# A minibinder for a glycosyl hydrolase family 30 beta sandwich protein

The target is a glycosyl hydrolase family 30 beta sandwich domain-containing protein from unclassified Ignavibacteria.

Target sequence: MTEHLIGENNSGFNLSWAIQLGKEMNDVMKADMSAYVWWTIVRYYGPIGDGQKASDPQDPNEIYPKKGEVTKKGYVMSQFSKFIRPGFYRVETSVTPSLSKVDVTAYKDPSSSKVVIVAINSGSTQVENVFRIQNGAVMTTFTPYTTSETKNCEQGDAFDVTGDNFTFTLEPSSITTFVSN

Starting binder: MTEEYKLDDDGFPLYPDDEDEDLTITIGPITFTIPSGLDPELREAIKRFARWASDPEDVTLTRRKR

Backbone model:
Amino acid sequence: MTEHLIGENNSGFNLSWAIQLGKEMNDVMKADMSAYVWWTIVRYYGPIGDGQKASDPQDPNEIYPKKGEVTKKGYVMSQFSKFIRPGFYRVETSVTPSLSKVDVTAYKDPSSSKVVIVAINSGSTQVENVFRIQNGAVMTTFTPYTTSETKNCEQGDAFDVTGDNFTFTLEPSSITTFVSN
Amino acid sequence: MTEEYKLDDDGFPLYPDDEDEDLTITIGPITFTIPSGLDPELREAIKRFARWASDPEDVTLTRRKR
């Protein structure tokens, strides 16, 4: 079964539009839809630039990607596609504080102990959050991968989890994927 | 969906030489259209993106069919 999500496909290339795409992808995952359908892989504010400017840009100061360059949307898409494999299933997350601009999903591999958490901060300030890990699962090390103004799915330092939760500061206007062990 | 396209040495689908029609590429949970008539530089960019964005077994290339 193929599902189509119609969004604002001609929104723009800047980071804020890419973060909105990430929120839409999280919503699709929370609804347990089978796939997120985008239009063309090049052009139309998608994941790969074709070297051309929009004829009617939403942001007149938009910096257009060079031909073949991966866009911020492309890196946001990769925050899901690099780490969430076929067969992973969605699990509930507990994130404190509960903020409208922080959107989180989590996934488990049924065939291993791997956990993936996708956290989006669409706000203009950094936010410190406590993420609670479900009881019974052993998740001893997480590696964060961040897309933000200065980062493109950039691997950060791994950190150990010795209890059932960890604290992490989400950059403003960012998507961070935490991958266990 | 069909897995009729050949794979390269790393297991990723090969982009066909004669792309008269739009193609569908699935990269993990995301499906895209590859427009026909793209120049070689853009075709290579699509391959690079797919390699960056996913494992080879999570990438599928099909023709746009009914």
């Amino acid at each position: 079964m193929t599902e189509h999500l119609i969004g604002e496909n001609n929104s723009g290339f800047n980071l804020s539009w890419a973060i909105q795409l990430g929120k839409e992808m999280n919503d699709v995952m929370k609804a347990d839809m089978s796939a997120y359908v985008w239009w063309t892989i090049v052009r139309y504010y998608g994941p790969i630039g074709d070297g051309q400017k929009a004829s009617d840009p939403q942001d007149p100061n938009e910096i257009y990607p060079k031909k073949g360059e991966v866009t911020k949307k492309g890196y946001v898409m990769s925050q899901f596609s690099k780490f969430i494999r076929p067969g992973f299933y969605r699990v509930e997350t507990s994130v404190t504080p509960s903020l409208s601009k922080v959107d989180v999903t989590a996934y488990k591999d049924p065939s291993s102990s791997k956990v993936v958490i996708v956290a989006i901060n669409s706000g203009s300030t950094q936010v410190e959050n406590v993420f609670r890990i479900q009881n019974g699962a052993v998740m001893t090390t997480f590696t964060p991968y961040t897309t933000s103004e200065t980062k493109n799915c950039e691997q950060g330092d791994a950190f150990d989890v010795t209890g059932d939760n960890f604290t992490f500061t989400l950059e403003p206007s960012s998507i961070t994927t935490f991958v266990s062990n | 969906m069909t897995e009729e396209y050949k794979l390269d040495d790393d297991g990723f689908p090969l982009y066909p030489d004669d792309e008269d029609e739009d193609l569908t590429i699935t990269i993990g949970p995301i499906t895209f259209t590859i427009p026909s008539g793209l120049d070689p530089e853009l075709r290579e960019a699509i391959k690079r993106f797919a390699r960056w964005a996913s494992d080879p077994e999570d990438v599928t290339l099909t023709r746009r069919k009914r």

Every structure here is computed, as is every verdict on whether a mutation strengthens, weakens or maintains binding; nothing is measured.

## The binder's helix and the loops leading into it

The first step is D39Y, in the loop just before the binder's helix, and it ranks worse than the starting design. Binder Asp39 forms a salt bridge with target Lys67, whereas the tyrosine finds no lasting partner. Binder Leu42 also loses its contact with target Asp50. The likely cost is the charge pair, which a neutral ring cannot replace. The starting design remains the incumbent, the best design so far and the one that receives the next mutation.

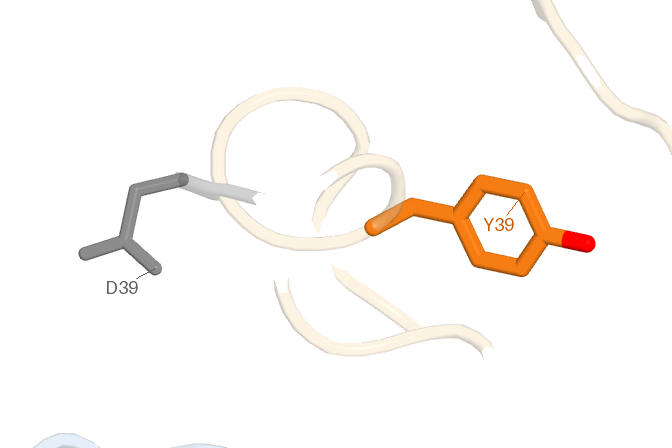
D39Y, with the old binder laid onto the new pose and no target residue near enough to draw; close-ups show the old side chain in gray, the new one in orange and target residues in blue. Only one of the repeated predictions is pictured each time, with dashes for its possible hydrogen bonds; the text counts only contacts that most of the models share.

I34W, in the loop after the binder's third strand, is predicted to be tolerated, with no real gain. The tryptophan only grazes target Ile41, just as the isoleucine does, although binder Leu42 picks up a contact with target Val42. The extra bulk apparently adds little to the interface, and the incumbent stays.

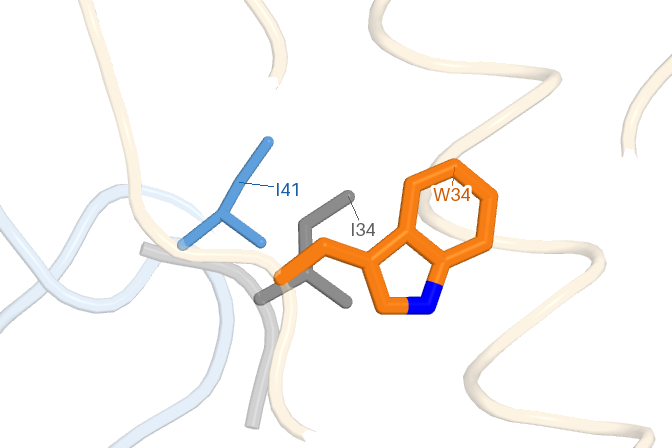
I34W beside target Ile41.

The next step pairs F49M in the helix with D58E in the loop beyond it, and computed binding goes down sharply. Binder Phe49 lies against target Pro47, Ile48, Val70 and Gly74. Methionine keeps Pro47 and Ile48 but misses the others, and binder Trp52 no longer rests against target Lys82. Binder Glu58 reproduces the aspartate's contacts with target Arg85 and Pro86, salt bridge included. I suspect that a thin, flexible chain fills the site less well than a ring, though the pair does not isolate that effect. Both mutations are dropped.

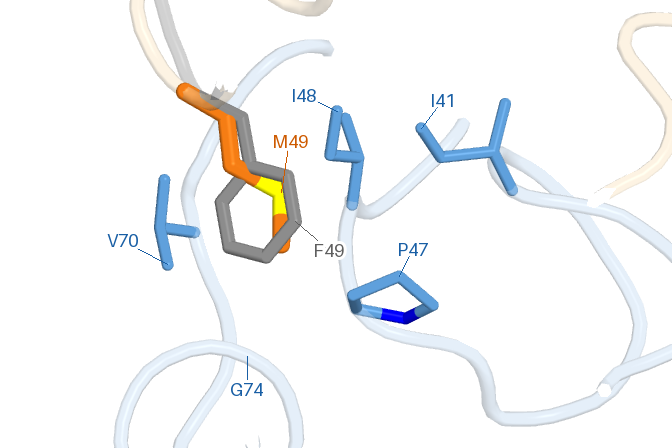
F49M with target Ile41, Pro47, Ile48, Val70 and Gly74.

I46F in the helix, together with A53P just past its end, scores far below the incumbent. The variant cannot be placed reliably on the target, so only the old contacts can guide us. Binder Ile46 sits among target Ile41, Val42 and Ile48, while the backbone of binder Ala53 hydrogen-bonds to target Ser81 and Lys82. Phenylalanine could crowd the first site, and proline, which has no amide hydrogen and restricts the backbone, could upset the second. Neither is kept.

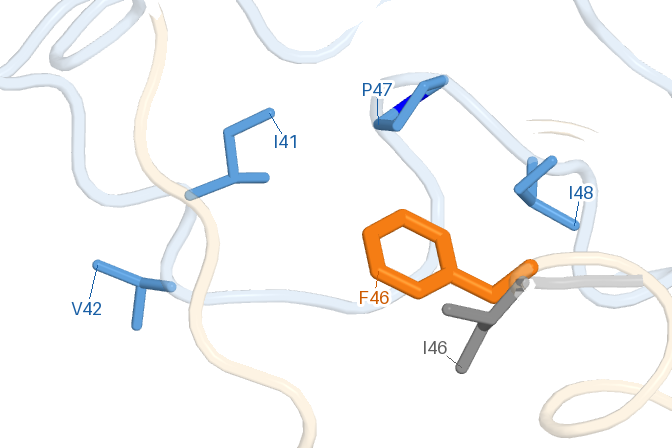
I46F with target Ile41, Val42, Pro47 and Ile48.

With R48L, also in the helix, computed binding is essentially unchanged. Binder Arg48 only brushes target Gly68, and the leucine makes no consistent contact. This position seems to lie outside the working face of the helix, and the incumbent keeps its arginine.

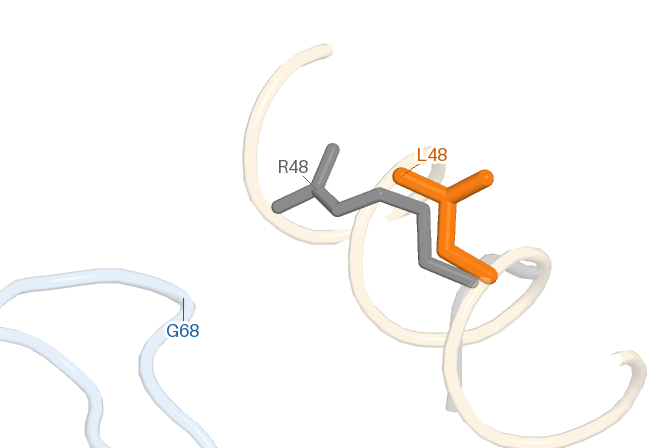
R48L near target Gly68.

Now I46F is made alone, and it is expected to reduce affinity. The ring still meets target Ile41 and Ile48 but loses Val42. Its surroundings rearrange: binder Ile34 and Leu38 gain contact with target Ile41, and binder Leu42 with target Val42. Meanwhile binder Thr33 loses its backbone hydrogen bonds to target Trp39 and Ile41, and binder Pro35 leaves target Thr40. My reading is that the larger side chain is accommodated by prying the end of the strand away. Ile46 stays, and the milder loss here suggests that A53P added damage of its own to the earlier pair.

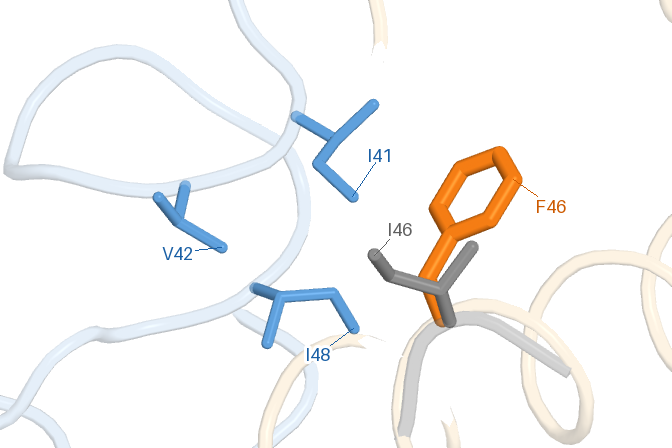
I46F with target Ile41, Val42 and Ile48.

## The pairing strand and the loop after the helix

T33R in the third strand, combined with R48N in the helix, scores level with the incumbent. Binder Arg33 preserves the backbone hydrogen bonds to target Trp39 and Ile41 and adds a contact with target Thr40. Binder Asn48 gives up the faint touch on target Gly68, and binder Leu42 takes over from Leu38 against target Val42. Main-chain pairing can evidently survive a very different side chain at position 33, but neither mutation is adopted.

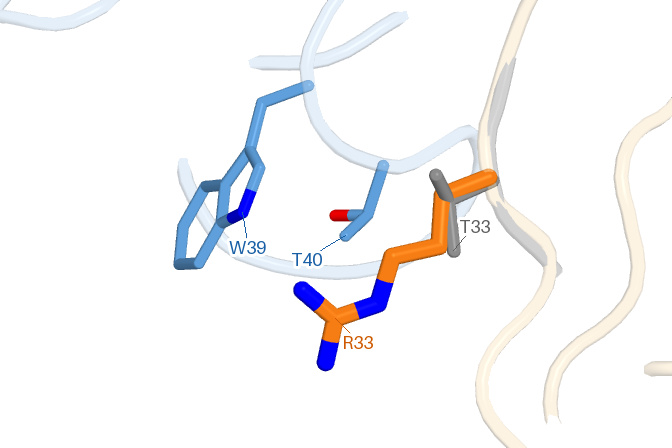
T33R with target Trp39 and Thr40.

Three mutations arrive together, P29I and S36R in the loops flanking that strand and T33S within it, and the variant ranks better. Binder Pro29 contacts target Met29 and Ser81. The isoleucine keeps Met29 and the backbone hydrogen bond to target Tyr36, and trades Ser81 for target Ile84 and Pro86, good partners for a branched hydrocarbon. Binder Ser33 maintains the strand pairing and adds a side-chain hydrogen bond to the backbone of target Trp39. Position 36 stays clear of the target as either serine or arginine.

Elsewhere, binder Ile30 gains target Ser81 and binder Leu42 gains target Val42, while binder Asp58 loses its packing against target Arg85. The new nonpolar contacts and the serine's hydrogen bond are both plausible contributors, but their shares cannot be separated. All three mutations enter the new incumbent.

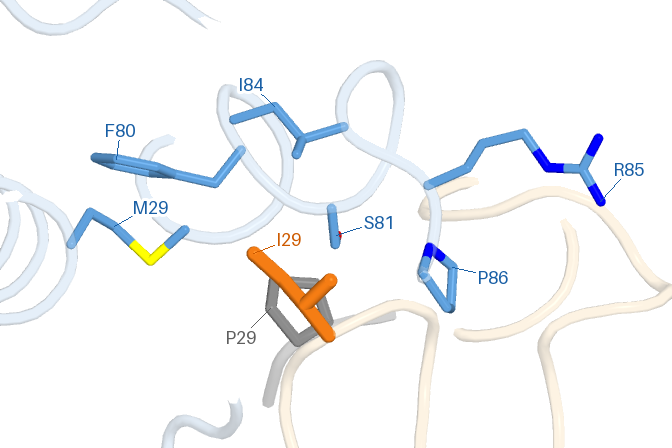
P29I with target Met29, Phe80, Ser81, Ile84, Arg85 and Pro86.

A53Y, in the loop after the helix, is predicted to be damaging. The tyrosine lies against target Met77, Ser78 and Ser81 and hydrogen-bonds to the backbone of Met77, and binder Ile27 and Ile29 gain backbone hydrogen bonds to target Ser81. However, the main-chain bonds that Ala53 makes to target Ser81 and Lys82 disappear, and binder Asp55 stops leaning on target Arg85. The large ring probably displaces the loop, and its new contacts do not repay the loss. Alanine is retained.

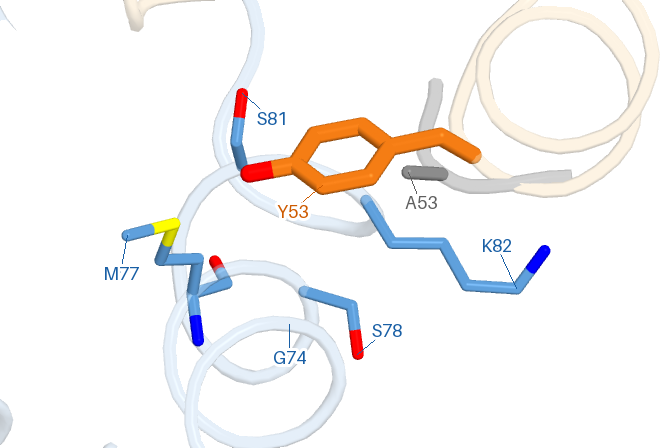
A53Y with target Gly74, Met77, Ser78, Ser81 and Lys82.

Back in the strand, F32D with S33L ranks far worse, and no trustworthy model of the complex emerges. In the incumbent, binder Phe32 nestles among target Trp38, Ile41, Pro47 and Met77. Aspartate would remove the ring and put a charge in that nonpolar site, which makes it the likelier culprit. Leucine at position 33 also removes the hydroxyl that bonds to target Trp39, so it may contribute. Both are discarded.

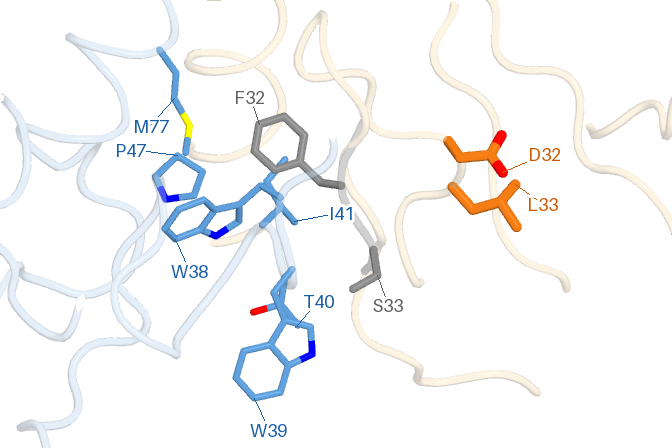
F32D and S33L, laid onto the earlier design's pose, with target Trp38, Trp39, Thr40, Ile41, Pro47 and Met77.

## The helix face and outlying loops

R43P and F49Y, both in the helix, are together expected to enhance affinity. Binder Tyr49 keeps the phenylalanine's contacts with target Pro47, Ile48, Val70 and Gly74, and its hydroxyl adds a hydrogen bond to the backbone of Gly74. Position 43 has no persistent target contact before or after. Binder Asp39 now also lies against target Lys67, while binder Ile46 loses target Ile48. Keeping the ring and adding a polar anchor is an attractive explanation, consistent with the methionine variant, but the proline could also act through the shape of the helix. Both mutations are carried forward.

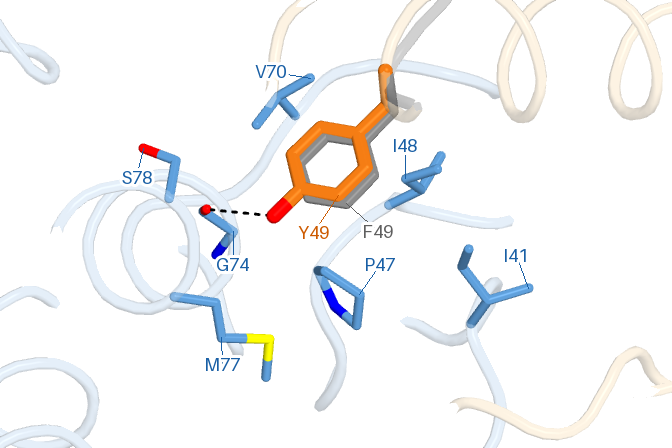
F49Y with target Ile41, Pro47, Ile48, Val70, Gly74, Met77 and Ser78.

P13E, in a loop near the binder's N terminus, scores above the incumbent. Neither proline nor glutamate engages the target there. Elsewhere, binder Pro35 gains contact with target Val42, and binder Ile46 recovers target Ile48. The effect is presumably indirect, and the contacts do not reveal how it arises. This variant becomes the incumbent.

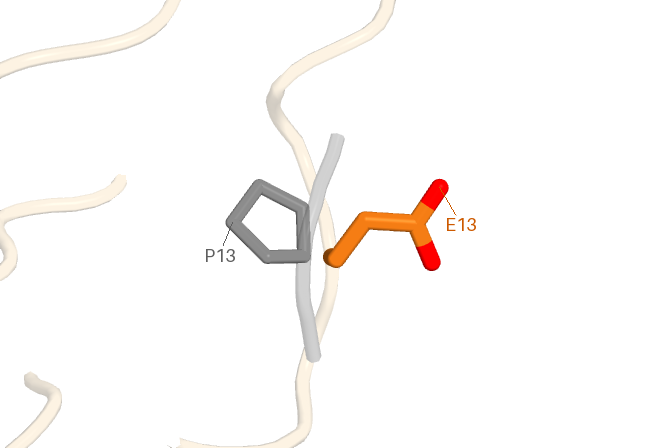
P13E, with no target residue close enough to be drawn.

L42V in the helix and S54Q in the following loop are predicted to be severely damaging as a pair. Binder Val42 still meets target Lys67, as the leucine does. Binder Gln54 turns a glancing approach into contact with target Ser81 and a hydrogen bond to its backbone, and binder Glu57 gains a salt bridge with target Arg85. Against that, binder Ala53 loses its backbone bonds to target Ser81 and Lys82, and binder Ile25 leaves target Ile41. As with A53Y, new contacts seem a poor exchange for those main-chain bonds, although valine's low helix propensity could also matter. The incumbent stands.

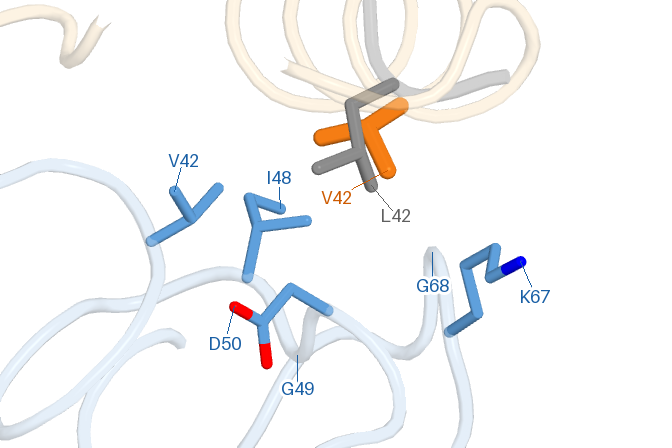
L42V with target Val42, Ile48, Gly49, Asp50, Lys67 and Gly68.

## The strand edge and the rim of the interface

T31V, in the pairing strand, leaves computed binding about where it is. Binder Thr31 makes backbone hydrogen bonds with target Tyr36 and Trp38, whereas the similarly shaped valine only skims target Tyr36, Val37 and Trp38. The contacts do not explain why this apparent loosening costs nothing. Threonine stays.

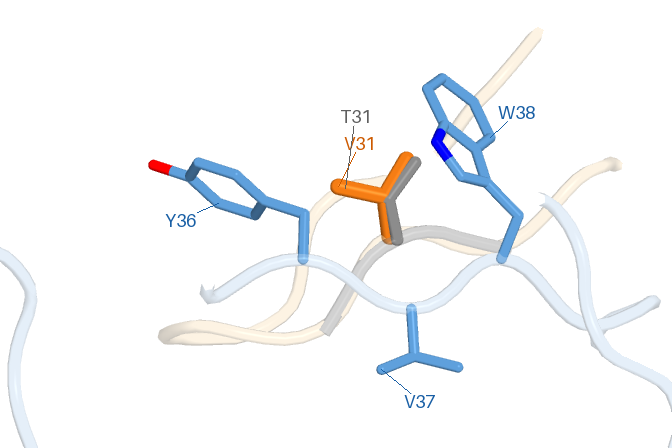
T31V with target Tyr36, Val37 and Trp38.

The combination of I29F and D39T, both in loops, with A45G in the helix ranks worse. Binder Phe29 leaves target Ile84 and Pro86 for target Met25, Met29, Tyr36 and Phe80, with a backbone hydrogen bond to Tyr36. Binder Thr39 loses the salt bridge and hardly reaches target Lys67. Binder Gly45 gives up the alanine's contact with target Gly68 and just brushes target Ile48. Binder Pro35 gains target Thr40, while binder Ile30 loses target Ser81. The missing charge echoes D39Y, and glycine tends to weaken a helix, but no single mutation can be blamed. None is kept.

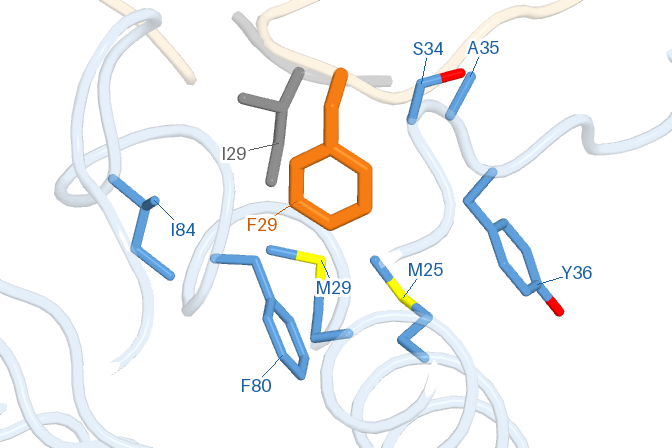
I29F with target Met25, Met29, Ser34, Ala35, Tyr36, Phe80 and Ile84.

With I27H in the second strand, L42D in the helix and A53T after it, computed binding drops steeply, and the binder has no dependable placement. In the incumbent, binder Ile27 lightly touches target Ile41 and Ser81, binder Leu42 rests on target Lys67, and binder Ala53 bonds through its backbone to target Ser81 and Lys82. Polar replacements for isoleucine and leucine could disturb the binder's own packing, and a branched threonine could shift the loop. These remain conjectures, and all three mutations are set aside.

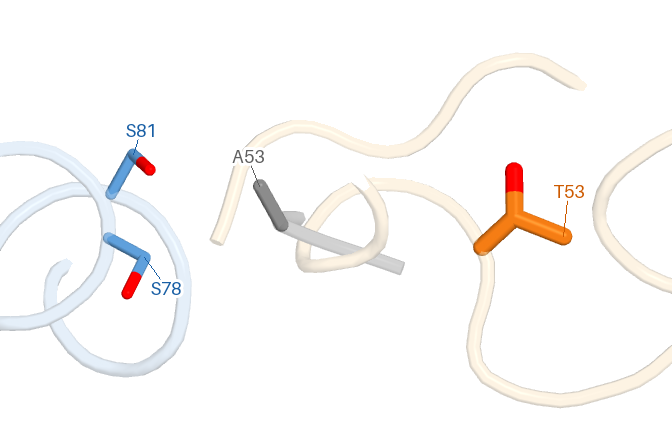
A53T, laid onto the earlier design's pose, with target Ser78 and Ser81.

## The resulting complex

The best design overall carries P13E, P29I, T33S, S36R, R43P and F49Y. It ranks far better than the start, and its interface is predicted with confidence.

Final binder: MTEEYKLDDDGFELYPDDEDEDLTITIGIITFSIPRGLDPELPEAIKRYARWASDPEDVTLTRRKR

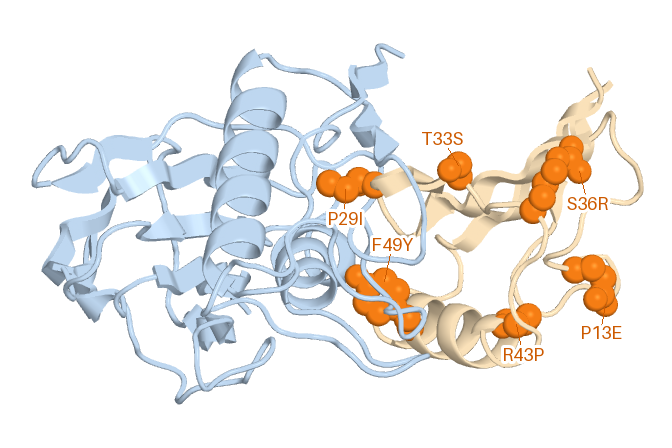
The whole final complex, with the target in pale blue, the binder in pale orange and the side chains that differ from the start as orange spheres.

## What this target wants from a binder

The predictions favor a strand, binder residues 31 to 33, paired with the target's backbone from Tyr36 to Ile41. Beside that pairing they favor nonpolar side chains: binder Ile30 against target Met25 and Met77, and binder Phe32 among target Trp38, Ile41, Pro47 and Met77. Binder Ile29, reaching target Ile84 and Pro86, and binder Ser33, bonding to target Trp39, belong to the best design, though they arrive together with S36R.

On the binder's helix, the models prefer isoleucine to phenylalanine at 46. They favor an aromatic ring at 49, with tyrosine able to bond to target Gly74, and retain Leu42 against target Lys67. Binder Trp52, never varied, covers target Tyr75, Ser78, Lys82 and Cys153. A small alanine at 53 appears to let the binder's backbone reach target Ser81 and Lys82. At the rim, acidic binder residues meet the target's positive charges: Asp39 and Glu41 pair with Lys67, and Asp55 and Asp58 with Arg85.

The predictions argue against removing the charge at binder position 39, enlarging 46 or 53, and, less directly, losing the ring at 32 or 49. Positions 34 and 48 look permissive. Above all, they caution against extra side-chain contacts that come at the expense of the backbone hydrogen bonds made by binder residues 33 and 53.